Interviewer: How does a small helical binder cover a surface where greasy patches alternate with acidic and basic side chains? That is the problem posed by this nucleotidyltransferase domain-containing protein from a Bacillota bacterium.

The target sequence: MISLRDRVIRRISITLDKELIKVKIAQTLALKPDIRLAYLFGSQAKNTAGVLSDIDVAVFFAETAECAKENIYGYEYDLALELEKALEAGPVDLVVLNKAPIFLRFQVLKGGELVLCRSERERVRFHEETIRLYLDFLPFREIQNSYLKKRIAEGVFGR

The starting two-helix binder: NELLEEYSMTREKIKVASFKLQEAEEEAEENGGTKELQEYIEYLKDKISRLEAAREKVKRRLQ

Designer: It has to pair charges while covering nonpolar surface. Every structure and outcome here is a computed prediction, untested by experiment.

Interviewer: The first trial is p.Lys13Arg. In the binder's first helix, Lys13 pairs with target Asp56 and Asp93 and touches Leu104.

Designer: It scores above the start and becomes the running best. Arginine keeps those partners and adds target Phe41. Its broad, charged tip probably suits the paired acids.

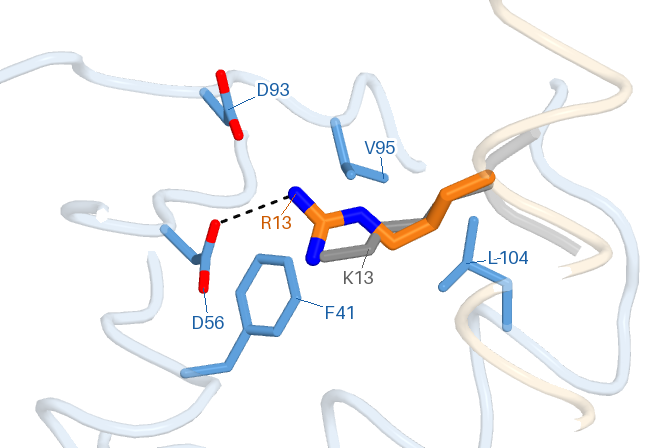
The p.Lys13Arg swap near target Phe41, Asp56 and Asp93, with the old side chain gray, the new orange and target residues blue. Each close-up shows one of several predicted models, with close polar atoms joined by dashes; the text follows the consensus of the predictions, so the two can differ.

Interviewer: What about p.Arg11Lys/p.Arg13Lys/p.Leu62Tyr? Besides Arg13's contacts, binder Arg11 meets target Leu148 and Arg159, and Leu62 meets Ile152.

Designer: That scores below the running best. Lys11 loses touch, while Lys13 and Tyr62 keep their predecessors' partners. Both lost arginines could matter.

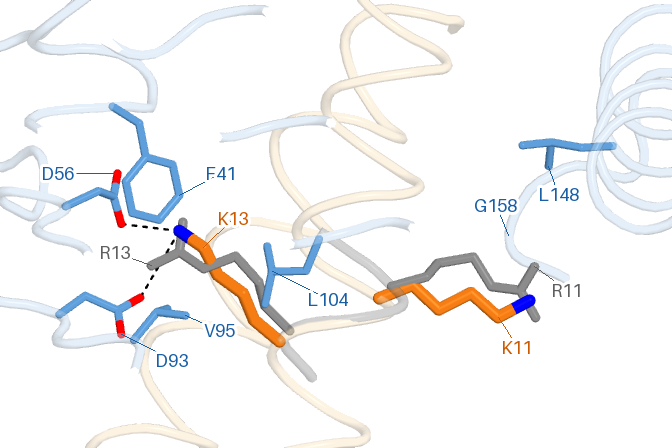
Swaps p.Arg13Lys/p.Arg11Lys with target Asp56, Asp93 and Leu148.

Interviewer: Next is p.Tyr7Ile/p.Val16Met/p.Glu39Gly. Tyr7 touches target Ile152 and hydrogen-bonds to Gly158's backbone; Val16 meets target Pro101, and Glu39 target Tyr77.

Designer: The trio scores below the running best. Met16 adds target Ala100, but Ile7 and Gly39 only graze the surface. Lost packing may be responsible, or glycine may loosen the second helix.

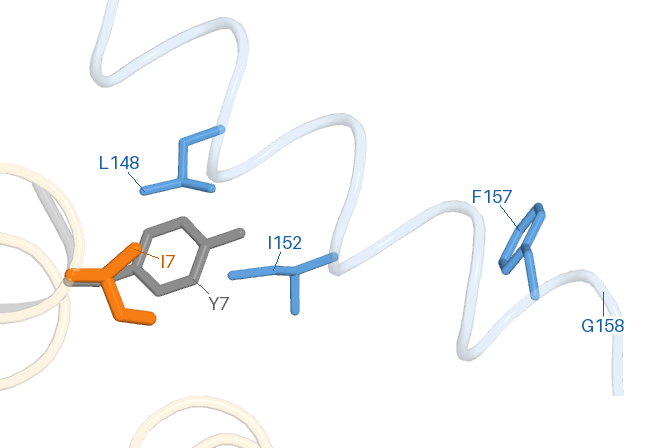
The p.Tyr7Ile swap beside target Leu148, Ile152 and Gly158.

Interviewer: And p.Glu2Met/p.Tyr7Ile/p.Arg55Lys? Tyr7 sits as before, Glu2 has no lasting contact, and Arg55 brushes target Gly158.

Designer: Again it scores below. None of the new residues holds the target. Losing Tyr7 is the common suspect, though neither trial isolates it.

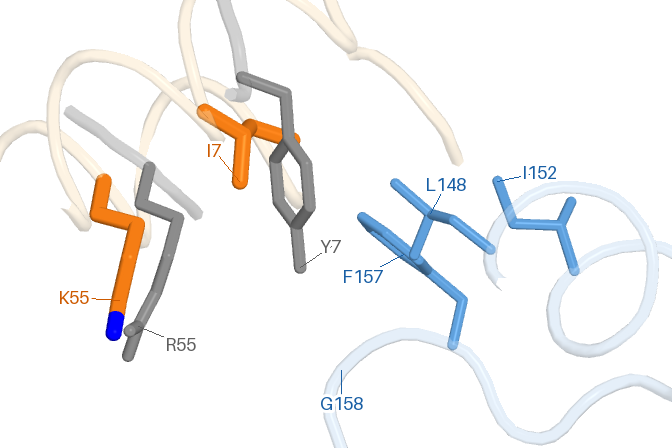
Swaps p.Tyr7Ile/p.Arg55Lys with target Ile152 and Gly158.

Interviewer: Then p.Lys20Phe replaces a first-helix lysine paired with target Glu76.

Designer: This scores far below the running best. Phenylalanine finds no stable partner, so the missing salt bridge is the likely cost.

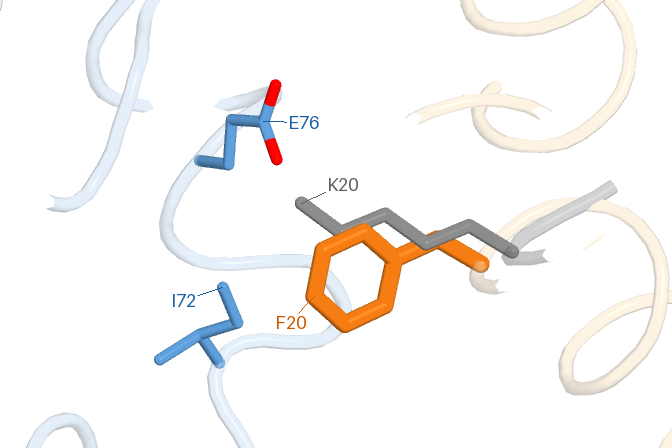
The p.Lys20Phe swap near target Ile72 and Glu76.

Interviewer: What of p.Glu5Tyr? Glu5 lies against target Phe103 and Gln107 and pairs with Lys110.

Designer: Tyrosine scores below glutamate. Only the Phe103 contact survives, suggesting that a ring cannot replace the charge.

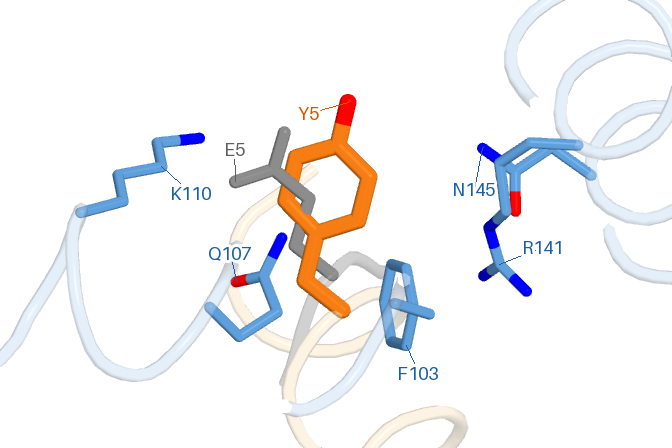
The p.Glu5Tyr swap with target Phe103, Gln107 and Lys110.

Interviewer: Now p.Glu5Asp/p.Met9Phe/p.Arg55Gly. Glu5 and Arg55 sit as described, and Met9 rests on target Phe41, Leu104 and Gln107.

Designer: Together they score above the running best, and all are carried forward. Asp5 pairs with both target Lys110 and Arg141, Phe9 adds Val108, and Gly55 touches nothing steadily. The extra salt bridge may help, but credit cannot be assigned.

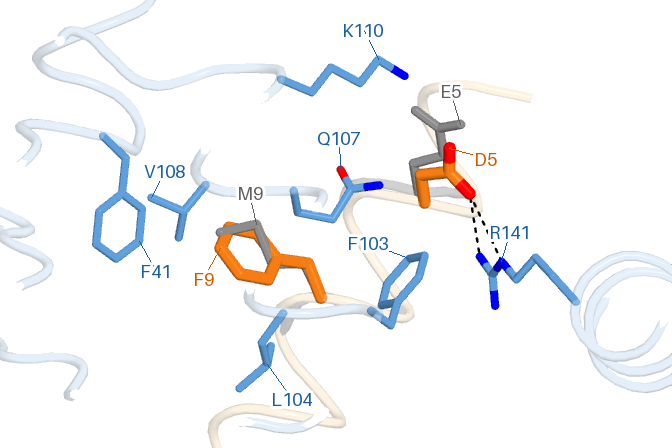
Swaps p.Met9Phe/p.Glu5Asp among target Phe41, Val108, Lys110 and Arg141.

Interviewer: How does p.Phe9Glu fare, putting an acid where the ring meets that largely nonpolar patch?

Designer: It scores about level, so Phe9 stays. Glutamate loses target Phe41 and Val108 but keeps Leu104 and hydrogen-bonds to Gln107. The ring appears dispensable.

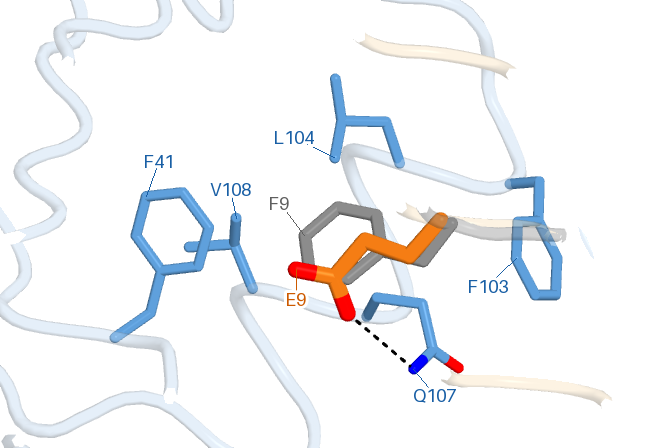
The p.Phe9Glu swap near target Phe41, Leu104 and Gln107.

Interviewer: Take p.Phe9Tyr/p.Lys47His/p.Arg50Thr. Phe9 covers its patch; in the second helix, Lys47 meets target Asp93 and Leu94's backbone, while Arg50 pairs with Asp54 and Asp93.

Designer: The combination scores far below the running best. Its placement is too uncertain to read contacts from. Removing positive charges beside the target's acids is a plausible cause.

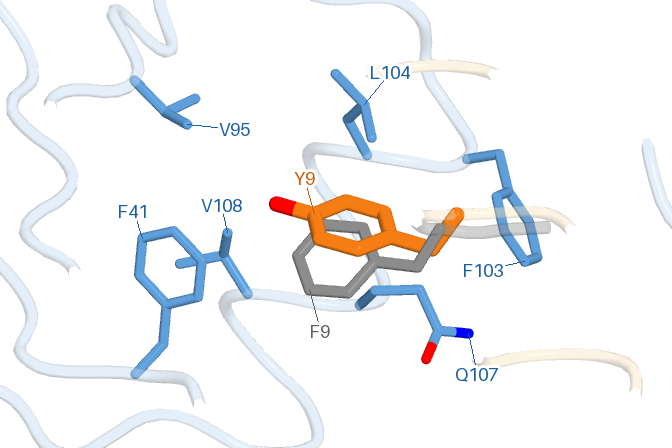
The p.Phe9Tyr swap laid onto the earlier design's pose, near target Phe41, Leu104 and Val108.

Interviewer: What about p.Glu39Leu, where glutamate leans on target Tyr77?

Designer: The two score about level, and Glu39 remains. Leucine leans on the same ring, so the charge seems unimportant.

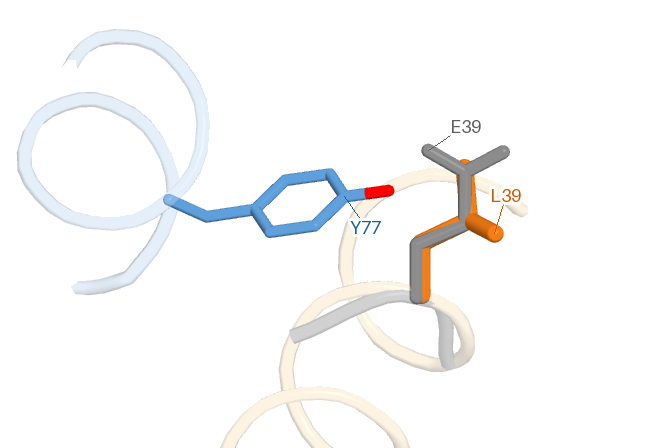
The p.Glu39Leu swap beside target Tyr77.

Interviewer: Next, p.Arg50Tyr. Arg50 has its salt bridges to target Asp54 and Asp93 and also touches Pro91.

Designer: It scores below the running best. Tyrosine contacts target Ser53 and hydrogen-bonds to Asp54's backbone, which apparently does not repay the lost charge pairing.

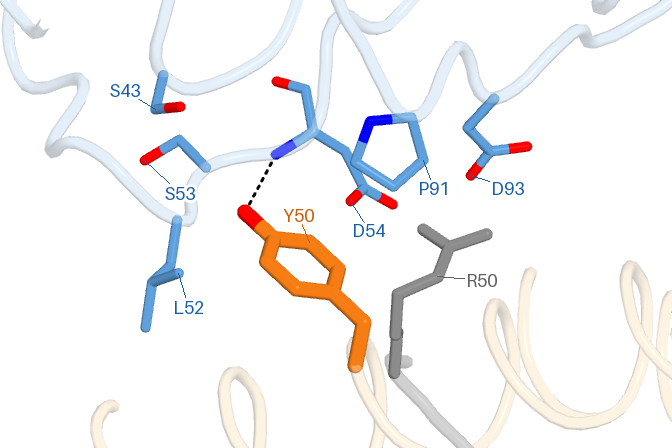
The p.Arg50Tyr swap with target Ser53, Asp54 and Asp93.

Interviewer: And p.Leu4Glu? Near the binder's amino terminus, Leu4 nestles against target Asn145, Leu148 and Lys149, with a backbone hydrogen bond to Arg141.

Designer: Glutamate scores below leucine. It makes no persistent contact, despite the nearby lysine, so this spot probably prefers nonpolar packing.

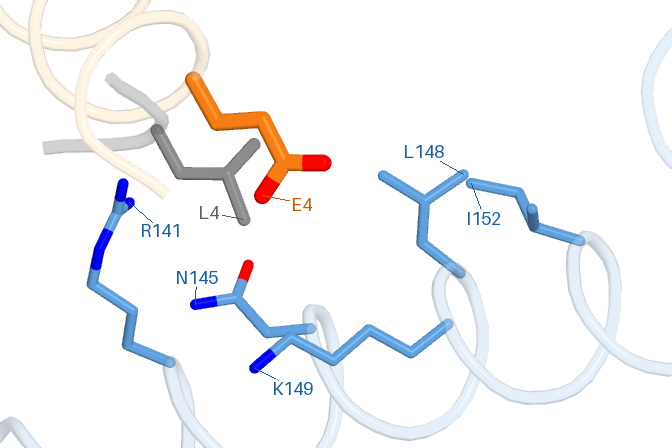
The p.Leu4Glu swap near target Asn145, Leu148 and Lys149.

Interviewer: Then comes p.Arg13Trp, at the arginine spanning target Asp56, Asp93, Phe41 and Leu104.

Designer: That scores far below the running best. Tryptophan covers target Phe41, Val95 and Leu104 but pairs with neither acid. Charge seems to matter more than bulk here.

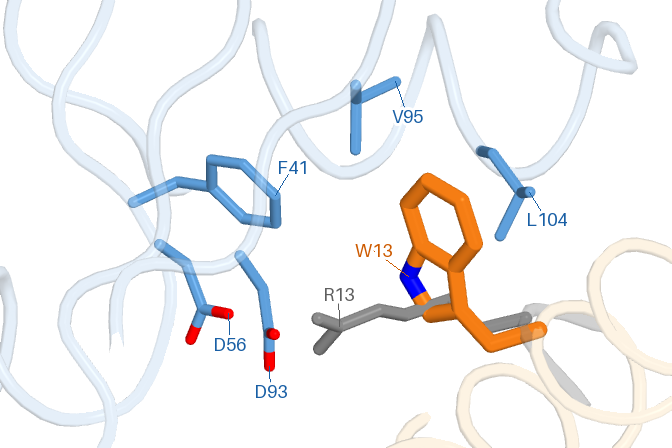
The p.Arg13Trp swap among target Phe41, Asp56, Asp93 and Val95.

Interviewer: What does p.Glu36His do? Glu36, early in the second helix, has no regular partner on the target.

Designer: Histidine scores above it and joins the running best. It touches target Gly74 and hydrogen-bonds to Asp78, while binder Glu39 and Tyr40 gain contacts. A hydrogen-bond donor probably suits this acidic neighbour better than another acid.

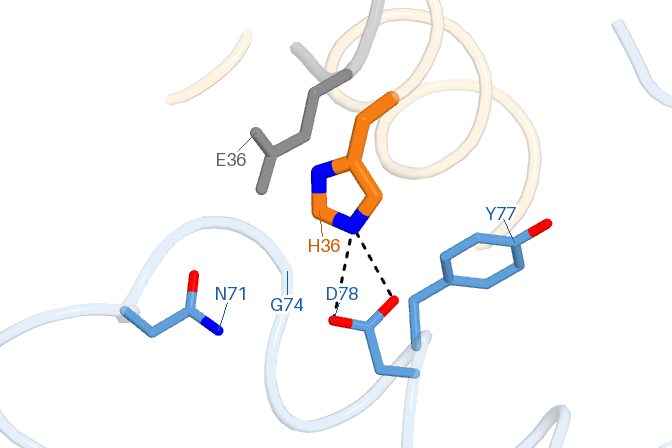
The p.Glu36His swap with target Gly74, Tyr77 and Asp78.

Interviewer: How about p.Phe9Ala, removing the ring from target Phe41, Leu104, Gln107 and Val108?

Designer: It scores about level, and Phe9 is retained. Alanine merely skims the patch. As with glutamate, the ring's contacts seem to count for little.

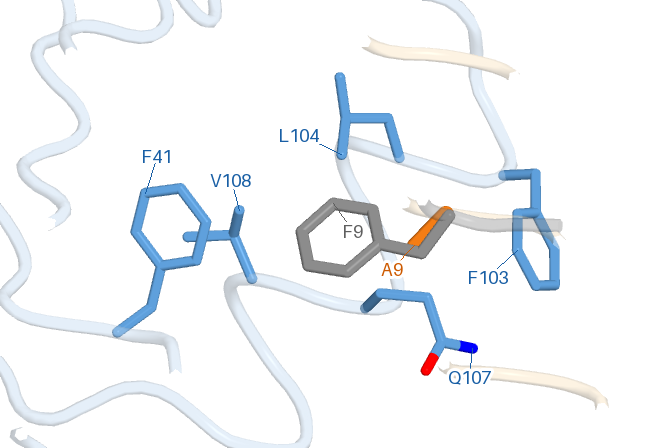
The p.Phe9Ala swap near target Phe103, Leu104 and Gln107.

Interviewer: Consider p.Glu27Leu/p.Glu42Ile/p.Tyr43Val. Glu27 touches target Tyr73, Glu42 is free, and Tyr43 lies on target Tyr77 and Ala80, hydrogen-bonding to Leu94's backbone.

Designer: These score far below the running best. Leu27 keeps Tyr73, Ile42 reaches target Leu4 and Arg5, and Val43 retains only Tyr77. Binder Arg50 also nears the like-charged target Arg11. Losing Tyr43's reach may contribute, but the swaps are not separated.

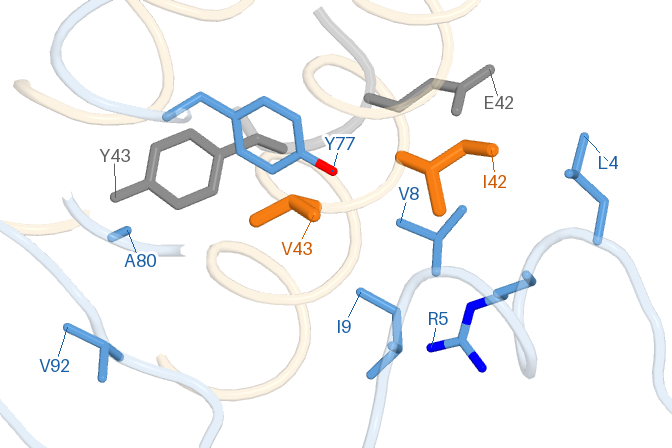
Swaps p.Tyr43Val/p.Glu42Ile with target Leu4, Arg5, Tyr77 and Ala80.

Interviewer: Which design is best overall?

Designer: The one carrying p.Glu5Asp/p.Met9Phe/p.Lys13Arg/p.Glu36His/p.Arg55Gly. It scores far above the start, with a confidently predicted interface.

Its sequence: NELLDEYSFTRERIKVASFKLQEAEEEAEENGGTKHLQEYIEYLKDKISRLEAAGEKVKRRLQ

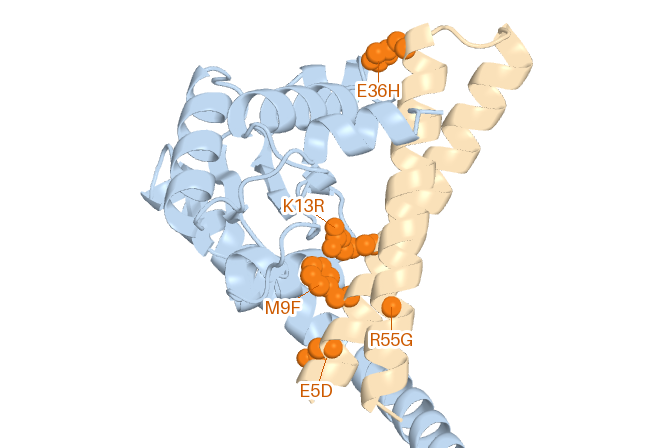
The final complex, with the target pale blue, the binder pale orange and side chains differing from the start as orange spheres.

Interviewer: So what does this target want from a binder?

Designer: The predictions favor positive charges facing its acids: binder Arg13 at Asp56 and Asp93, Lys20 at Glu76, and Arg50 at Asp54 and Asp93. They also favor an acid at binder position 5 facing target Lys110, nonpolar packing at 4, and histidine at 36 beside target Asp78. Binder Tyr7, Tyr43 and Lys47 look worth keeping, though they change only in combinations. Position 9 tolerates phenylalanine, glutamate or alanine, and 39 glutamate or leucine. Above all, the predictions argue against trading a salt bridge for an aromatic ring.